Biochemist: Let's talk about a nanobody and its target, a DUF3562 domain-containing protein from Microbacteriaceae, where DUF marks a domain of unknown function. The sequence shown may be only one domain of it. What are we relying on here?

Structural biologist: Only computation. Both the shapes of the complexes and the verdicts on binding come from scoring predicted structures, and nothing has been measured.

Biochemist: Here are the two starting sequences, each numbered straight along the chain, so the nanobody numbers won't match the usual antibody schemes.
Target: MDSKQEKNAVDDVVRRLEVRYADLPTGRVKSVVTECHGSLSDKPIRDFIPVLVEHAARSQLRAERDAAPFEAPHAA
Starting nanobody: EVQLVESGGGTVQPGGSLRLSCEVSGTSLRILFAGWDRQAPGKQRELVATIISDGGTIYADSVKGRFAISRDKDKNTVYLEMNNLKPEDTAVYYCDVAYIYRGSYDTSYSWGQGTQVTVSS

Backbone model:
Amino acid sequence: MDSKQEKNAVDDVVRRLEVRYADLPTGRVKSVVTECHGSLSDKPIRDFIPVLVEHAARSQLRAERDAAPFEAPHAA
Amino acid sequence: EVQLVESGGGTVQPGGSLRLSCEVSGTSLRILFAGWDRQAPGKQRELVATIISDGGTIYADSVKGRFAISRDKDKNTVYLEMNNLKPEDTAVYYCDVAYIYRGSYDTSYSWGQGTQVTVSS
């Protein structure tokens, strides 16, 4: 997978996750995916980067949603 | 901060078995995925196996059915059981991990120093 194919696949991850996390502020999903993608820049094998980025970004977005009150604010 | 301690490498005859371990040390971290790459002299580095925190696994075609990746979440340790080893499995095996510290949402990525696996008669 070349760098252009990798970028296009990561852009697809952004689009999919924007649908799943439509309740987050505009641009937050893209920011998280971009950060996860950059955090894996040192991984030498790139063939699975889009799968791994999607997993990492989903885990981070879910954690952010859980930290923000899902039902209502209360003392943690 | 995060330290990867790889062990279990060595020399075996063809058909032999080895179990690699990668201990991820660090407080209050959550592993998102971990696994092994390998590199033989004069060859390109290749993915061997990856385990994802949801239980999913990725294997190179050349090792499917012979290698098994697993995780002990209590110890933050990842294992690669290598069975029916062949001379072409000879390589340095590198553990890698992506993780998040508790209280942080930023993903981090690290890899180990490598452990030698040699399959020869």
């Amino acid at each position: 997978m070349d760098s252009k194919q990798e970028k296009n696949a990561v852009d697809d991850v952004v689009r999919r996750l924007e649908v799943r996390y439509a309740d987050l502020p505009t641009g937050r999903v893209k920011s998280v995916v971009t950060e996860c993608h950059g955090s894996l820049s040192d991984k030498p094998i790139r063939d699975f980067i889009p799968v791994l980025v999607e997993h990492a970004a989903r885990s981070q977005l879910r954690a952010e949603r859980d930290a923000a009150p899902f039902e209502a604010p209360h003392a943690a | 901060e995060v330290q990867l301690v790889e062990s279990g490498g060595g020399t075996v005859q063809p058909g032999g078995s080895l179990r690699l371990s990668c201990e991820v040390s660090g407080t209050s971290l959550r592993i998102l995925f971990a696994g092994w790459d390998r590199q033989a002299p004069g060859k390109q580095r290749e993915l061997v196996a990856t385990i994802i925190s949801d239980g999913g696994t990725i294997y190179a075609d050349s090792v499917k059915g012979r290698f098994a990746i697993s995780r002990d979440k209590d110890k933050n340790t990842v294992y690669l059981e290598m069975n029916n080893l062949k001379p072409e499995d000879t390589a340095v095996y590198y553990c890698d991990v992506a993780y998040i510290y508790r209280g942080s949402y930023d993903t981090s990525y690290s890899w180990g120093q490598g452990t030698q696996v040699t399959v020869s008669s």
What does the site on the target look like?

Structural biologist: It is mixed. Target helices offer greasy Leu40, Val51 and Leu52, polar His55, Ser59 and Gln60, and acidic Glu35. A loop adds Asp42, Lys43, Pro44 and Ile45, with Phe48 close by. So a binder meets oily patches, hydrogen-bonding groups and charges of both signs.

Biochemist: Start in CDR3, with Ile100. Tell me whether the I100R variant gains or loses affinity for the target.

Structural biologist: It is predicted to gain affinity. Ile100 has no lasting contact with the target. The Arg100 side chain hydrogen-bonds to the backbone of target Ala56 and to Gln60, and also lies against Gln60. A long, polar side chain probably suits this polar stretch better than an oily one. Arg100 joins the parent sequence.

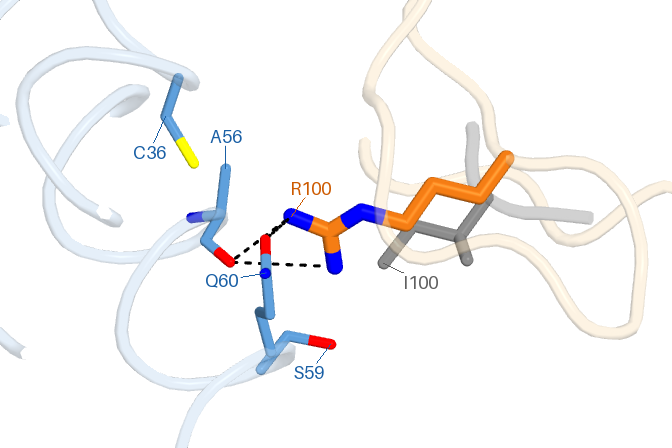
Close-up of I100R, with the old side chain in gray, the new one in orange and target residues Cys36, Ala56, Ser59 and Gln60 in blue. Dashes in these pictures mark polar contacts in a single prediction; some don't hold up in repeat predictions, and the text doesn't count them.

Biochemist: Next is CDR2, with Arg100 in place. Is binding to the target preserved, improved or reduced following I52L?

Structural biologist: Improved, according to the predictions. Ile52 touches target Leu52 and His55, while the binder's new Leu52 keeps only His55. Next door, the backbone of Ser53 gains a hydrogen bond to His55, though Arg100 loses its packing against Gln60. Leucine branches one carbon further from the backbone than isoleucine, which may let this strand sit better. The parent sequence now carries Leu52 and Arg100.

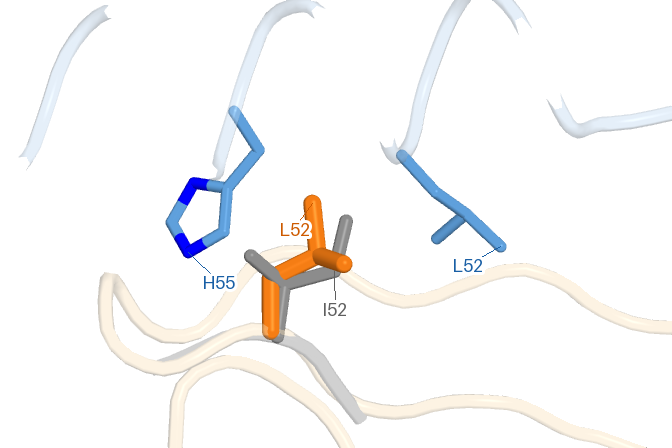
Close-up of I52L beside target residues Leu52 and His55.

Biochemist: Back to position 100. Does R100T weaken the interaction between the binder and the target?

Structural biologist: No, the interaction is predicted to be essentially unaffected. Thr100 gives up the bond to the Ala56 backbone but keeps a hydrogen bond to Gln60. Around it, Arg30 gains hydrogen bonds to Ser59 and Gln60, while Leu32 and Ser53 lose theirs to His55. A short side chain that can still hydrogen-bond seems to be enough here. With no gain, Arg100 stays.

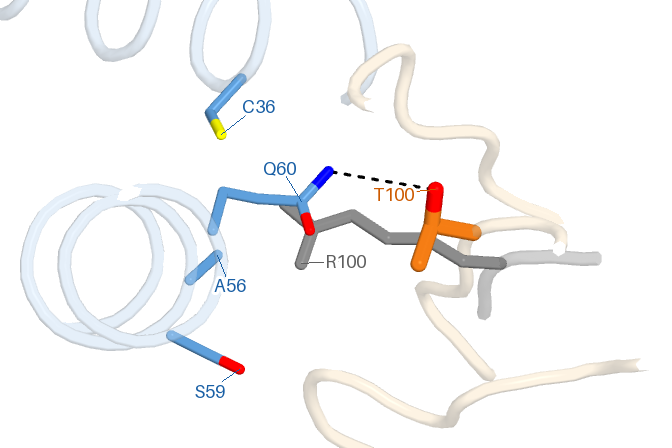
Close-up of R100T, with target residues Cys36, Ala56, Ser59 and Gln60.

Biochemist: And an aromatic residue at the same place? How would R100Y change the binder's engagement with the target?

Structural biologist: It is expected to weaken engagement severely. Tyr100 rests against Gln60 but makes neither of arginine's hydrogen bonds. Further along the loop, the Thr107 backbone loses its hydrogen bond to Ser39. The bulky ring probably fits poorly and disturbs the loop, since much smaller threonine is tolerated. The parent sequence is unchanged.

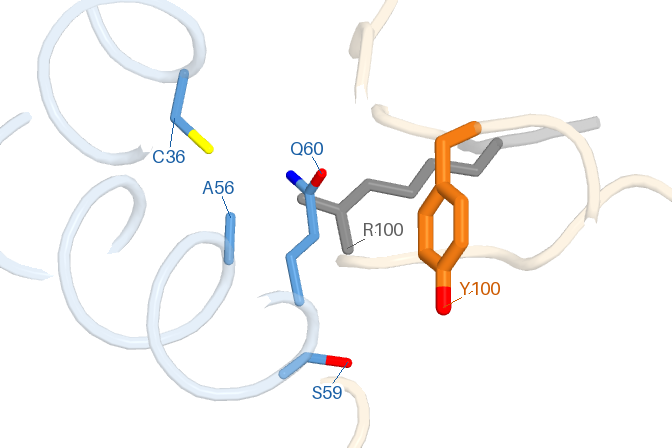
Close-up of R100Y, with target residues Cys36, Ala56, Ser59 and Gln60.

Biochemist: Now CDR1, at Phe33. How would you describe the impact of F33I on binding?

Structural biologist: Strongly negative, most likely. Phe33 lies against Leu40 and Leu52 of the target. Ile33 still reaches target Leu52 and picks up His55, but loses Leu40. Arg30 gains a hydrogen bond to Ser59, which doesn't make up for it in the prediction. Isoleucine is smaller and has no flat ring, so it probably fills this oily patch less well. Phe33 stays.

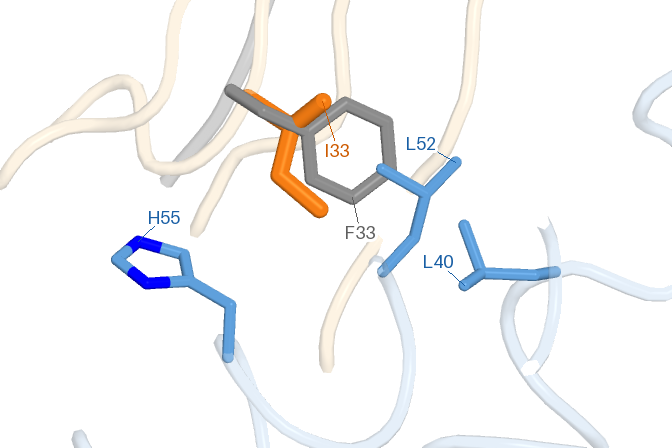
Close-up of F33I, with target residues Leu40, Leu52 and His55.

Biochemist: Tyr109 sits near the end of CDR3. How does Y109F alter the way the binder recognises the target?

Structural biologist: Recognition is predicted to worsen greatly. Tyr109 spans Leu40, Asp42 and Lys43, and Phe109 keeps only Lys43. Thr107 also loses its contacts with Ser39, both the backbone hydrogen bond and the packing. The swap removes just a hydroxyl, so that polar group probably matters beside charged Asp42 and Lys43, although no direct hydrogen bond from it is seen. Tyr109 stays.

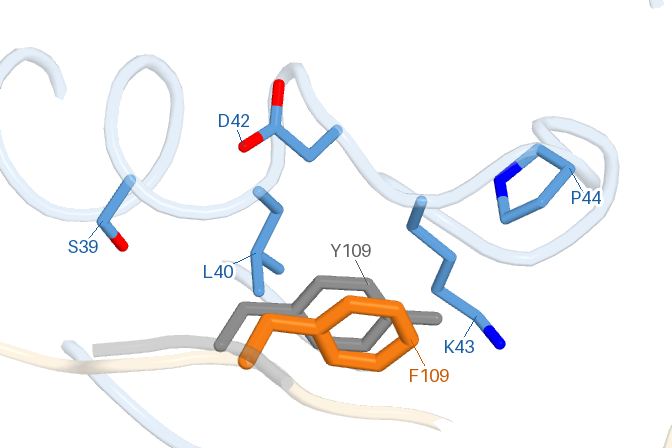
Close-up of Y109F, with target residues Ser39, Leu40, Asp42, Lys43 and Pro44.

Biochemist: Same loop, a few residues earlier. Tell me whether the Y105S variant gains or loses affinity.

Structural biologist: It gains affinity, by prediction. In the parent sequence Tyr105 touches only Gln60, and small Ser105 still does. The added contact is elsewhere: the Thr107 side chain now hydrogen-bonds to Glu35. Losing a bulky ring may give the loop room to settle, but that is an inference. Ser105 joins Leu52 and Arg100 in the parent sequence.

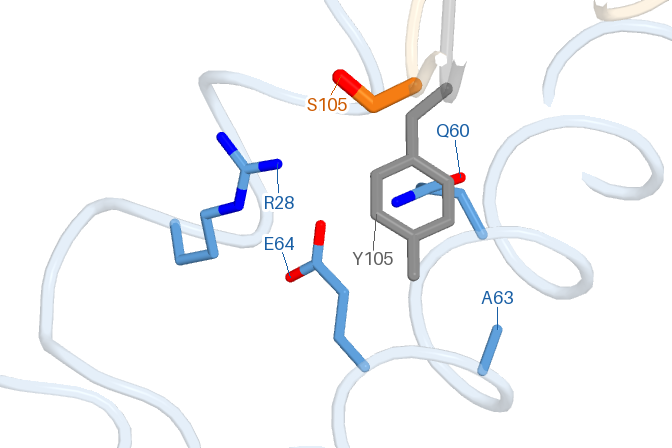
Close-up of Y105S, with target residues Arg28, Gln60, Ala63 and Glu64.

Biochemist: With Ser105 in place, position 100 again. Is binding preserved, improved or reduced following R100V?

Structural biologist: Reduced, and by a wide margin in the predictions. Arg100 bonds to the Ala56 backbone and lies against Gln60; Val100 keeps only the Gln60 contact. Leu32 and Ser53 also lose their hydrogen bonds to His55, though Arg30 gains bonds to Ser59 and Gln60. Valine is close to threonine in size but cannot hydrogen-bond through its side chain, which probably explains much of the difference. Arg100 stays.

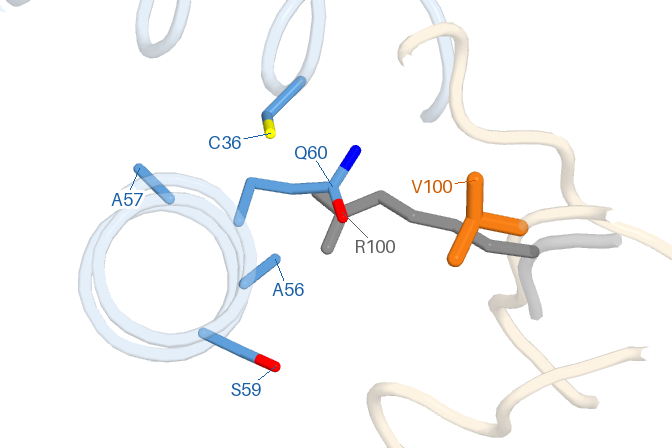
Close-up of R100V, with target residues Cys36, Ala56, Ala57, Ser59 and Gln60.

Biochemist: Back to CDR2. Does L52M weaken the interaction?

Structural biologist: No, the modelled interaction is essentially unaffected. The binder's Leu52 touches His55, and Met52 adds target Val51 and Leu52. Those extra contacts bring no predicted gain. Methionine, like leucine, is oily and unbranched next to the backbone, which may be why it is accepted. Leu52 stays.

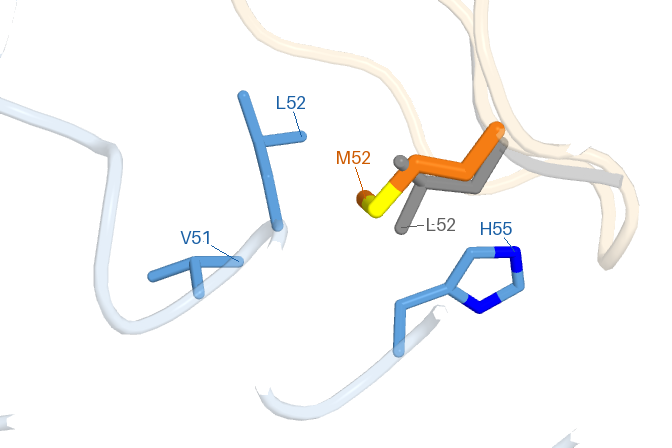
Close-up of L52M, with target residues Val51, Leu52 and His55.

Biochemist: What about a larger aromatic at the end of CDR3? How would Y109W change the binder's engagement?

Structural biologist: It is expected to weaken engagement badly. Trp109 keeps Leu40, Asp42 and Lys43 and even adds Pro44, while Arg30 gains a hydrogen bond to Ser59. The contacts therefore don't explain the loss. Tryptophan is bulkier and, like phenylalanine, lacks tyrosine's hydroxyl, and either could be the cause. Tyr109 stays.

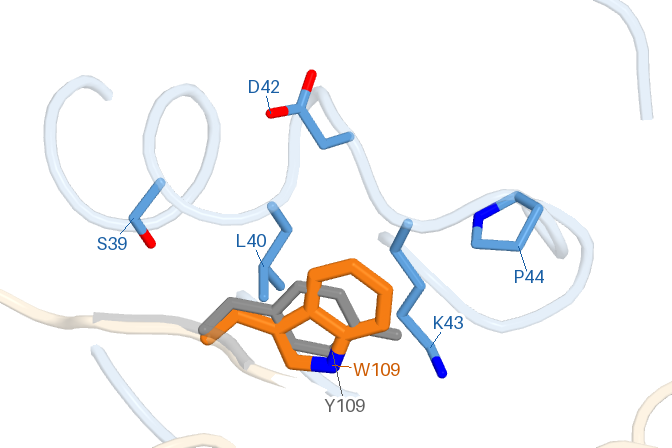
Close-up of Y109W, with target residues Ser39, Leu40, Asp42, Lys43 and Pro44.

Biochemist: Asp106, also in CDR3, is acidic. How would you describe the impact of D106R on binding?

Structural biologist: Negligible, most likely. Asp106 lies near Glu35, and two negative charges repel. Arg106 reverses the sign, yet makes only a glancing contact with Glu35. The position is probably too loosely engaged for its charge to count for much. Asp106 stays.

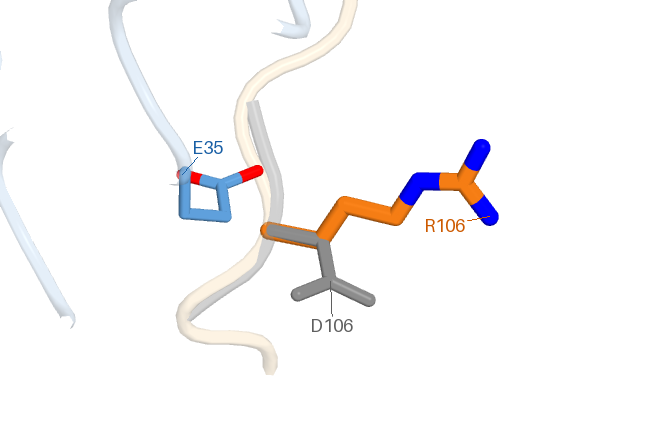
Close-up of D106R, with target residue Glu35.

Biochemist: Asp96 opens the same loop. How does D96N alter the way the binder recognises the target?

Structural biologist: Recognition is predicted to worsen greatly. Asp96 forms a salt bridge with Lys43. Asn96 is nearly the same size but uncharged, and it only grazes that lysine. Tyr109 gains a hydrogen bond to Lys43, and Ser105 loses its contact with Gln60. The missing negative charge is the likeliest reason. Asp96 stays.

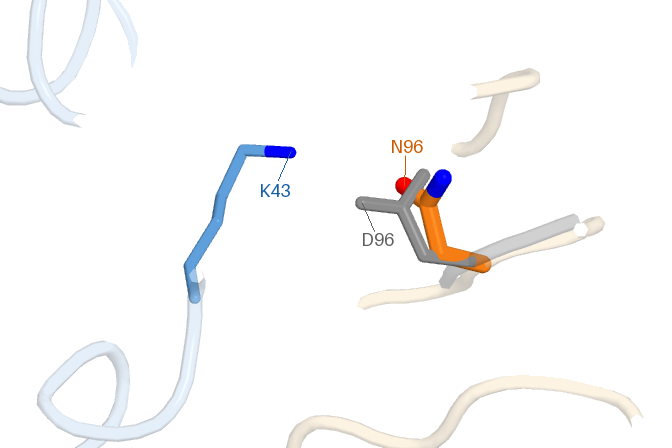
Close-up of D96N, with target residue Lys43.

Biochemist: Ile58 is at the far end of CDR2. Does the I58L variant gain or lose affinity?

Structural biologist: It loses a great deal of affinity, by prediction. Both Ile58 and Leu58 rest against Phe48, and no other contact changes, so the contacts don't account for the result. The two side chains differ only in where they branch, so the fit here may be tight. Ile58 stays.

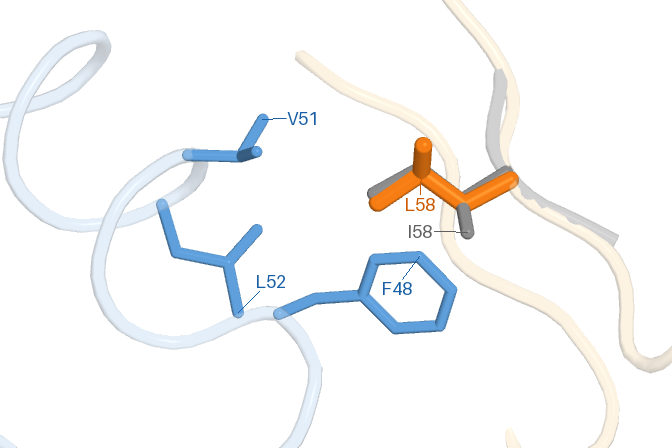
Close-up of I58L, with target residues Phe48, Val51 and Leu52.

Biochemist: Try a small polar residue at the tyrosine position. Is binding preserved, improved or reduced following Y109N?

Structural biologist: Sharply reduced, the predictions say. Tyr109 covers Leu40, Asp42 and Lys43, whereas the model can't place the Asn109 variant reliably, so there are no contacts to compare. Asparagine is polar but has no ring, so polarity alone probably cannot do tyrosine's job. Tyr109 stays.

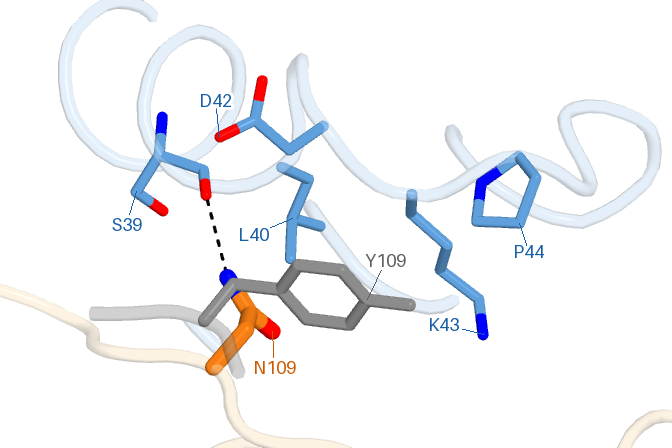
Close-up of Y109N, with target residues Ser39, Leu40, Asp42, Lys43 and Pro44.

Biochemist: Thr107 faces acidic Glu35, so a positive charge sounds tempting. Does T107K weaken the interaction?

Structural biologist: Yes, it is predicted to weaken it greatly. Thr107 hydrogen-bonds to Glu35 through both backbone and side chain, and to Ser39 through its backbone. Lys107 loses all of these, touching Cys36 and bonding to Gln60 instead. Arg100 also loses its bond to the Ala56 backbone. Lysine is probably too long for the spot that compact threonine fills. Thr107 stays.

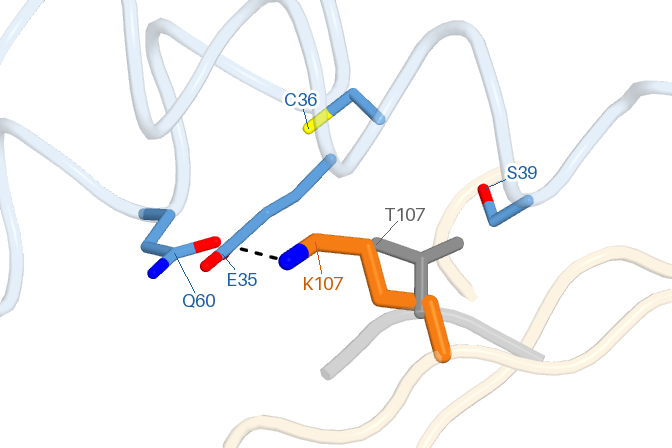
Close-up of T107K, with target residues Glu35, Cys36, Ser39 and Gln60.

Biochemist: Position 52 once more. How would L52I change the binder's engagement?

Structural biologist: It is expected to weaken engagement markedly. Ile52 touches both target Leu52 and His55, one residue more than the binder's Leu52 does, but the Ser53 backbone loses its hydrogen bond to His55. Branching beside the backbone again looks like the likely drawback. Leu52 stays.

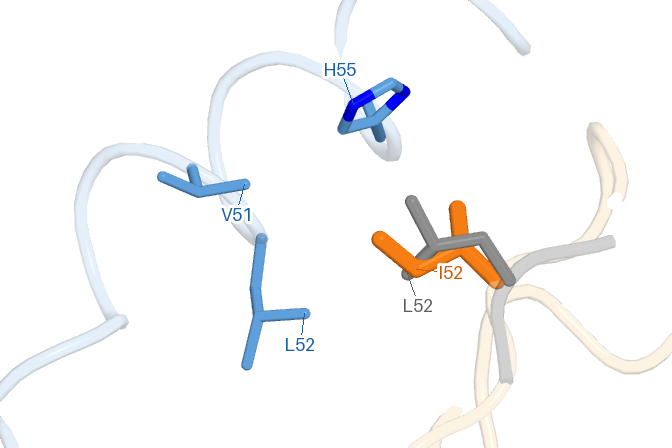
Close-up of L52I, with target residues Val51, Leu52 and His55.

Biochemist: Arg30 is in CDR1. How would you describe the impact of R30F on binding?

Structural biologist: Negative, most likely, though less so than the heaviest losses. Arg30 and Phe30 both make only slight contact with Ser59. Leu32 gains a contact with Ala56, but Thr107 loses its side-chain hydrogen bond to Glu35. An oily ring probably gains little beside a polar serine. Arg30 stays.

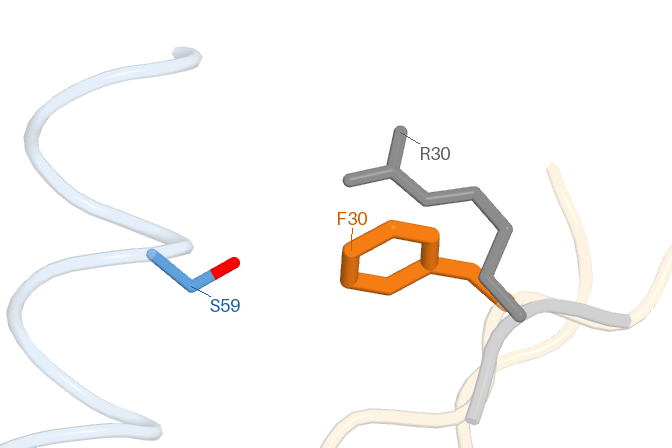
Close-up of R30F, with target residue Ser59.

Biochemist: And proline at the tyrosine position? How does Y109P alter recognition of the target?

Structural biologist: Recognition is predicted to worsen greatly. Tyr109's contacts with Leu40, Asp42 and Lys43 have no dependable counterpart, because the Pro109 variant can't be placed with confidence. Proline has no aromatic ring or hydroxyl, and it stiffens the backbone, so it probably cannot stand in for tyrosine. Tyr109 stays.

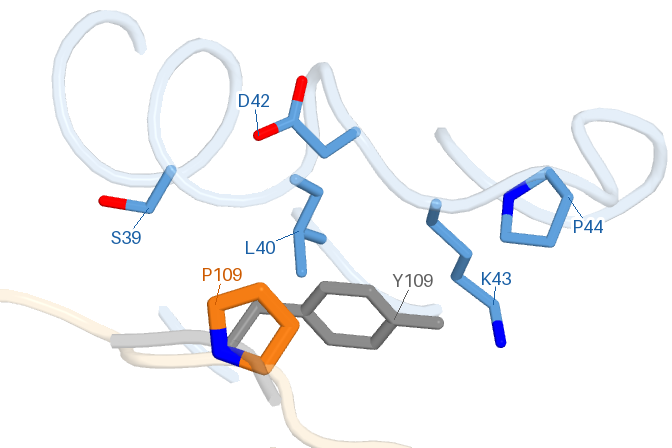
Close-up of Y109P, with target residues Ser39, Leu40, Asp42, Lys43 and Pro44.

Biochemist: So which sequence comes out best overall?

Structural biologist: The parent sequence as it now stands, with I52L, Y105S and I100R. It is predicted to bind far better than the starting nanobody, and its modelled interface is confident.
Best nanobody: EVQLVESGGGTVQPGGSLRLSCEVSGTSLRILFAGWDRQAPGKQRELVATILSDGGTIYADSVKGRFAISRDKDKNTVYLEMNNLKPEDTAVYYCDVAYRYRGSSDTSYSWGQGTQVTVSS

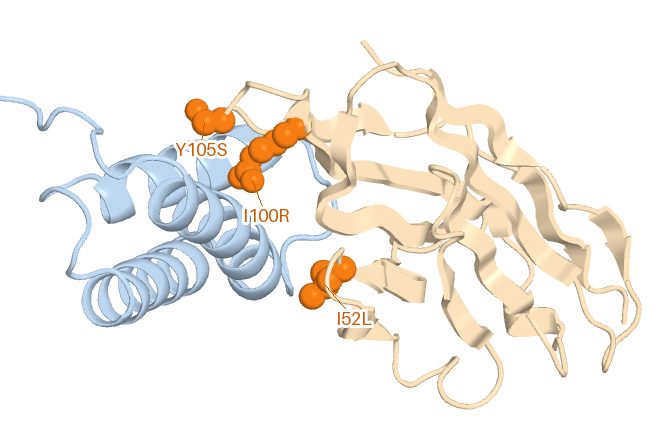
The whole complex, with the target in pale blue, the binder in pale orange and the side chains that differ from the start as orange spheres.

Biochemist: What, then, does this target want from a binder?

Structural biologist: The predictions favor a few firm anchors. Near Lys43, keep a negative charge at position 96 and a tyrosine at 109. Phenylalanine, tryptophan, asparagine and proline all fare far worse at 109, so neither a ring nor polarity is enough alone.

For the oily surface, they favor phenylalanine at 33 and isoleucine at 58, though only one alternative was tried at each. At 52, choose leucine or methionine over isoleucine. Arg45 and Leu47 also cover Pro44, Ile45 and Phe48, but neither was varied.

Around Ala56 and Gln60, position 100 wants a side chain that hydrogen-bonds, either arginine or threonine. Avoid valine and tyrosine there. Beside Glu35 and Ser39, keep compact threonine at 107 rather than lysine, and prefer small serine to tyrosine at 105. Position 106 seems indifferent to charge, and arginine is the safer choice at 30.

Biochemist: And the broader lesson?

Structural biologist: Don't just count contacts. Y109W adds one and L52I touches more of the target, yet both are predicted to bind far worse. Whether any of these designs really binds remains unknown until someone measures it.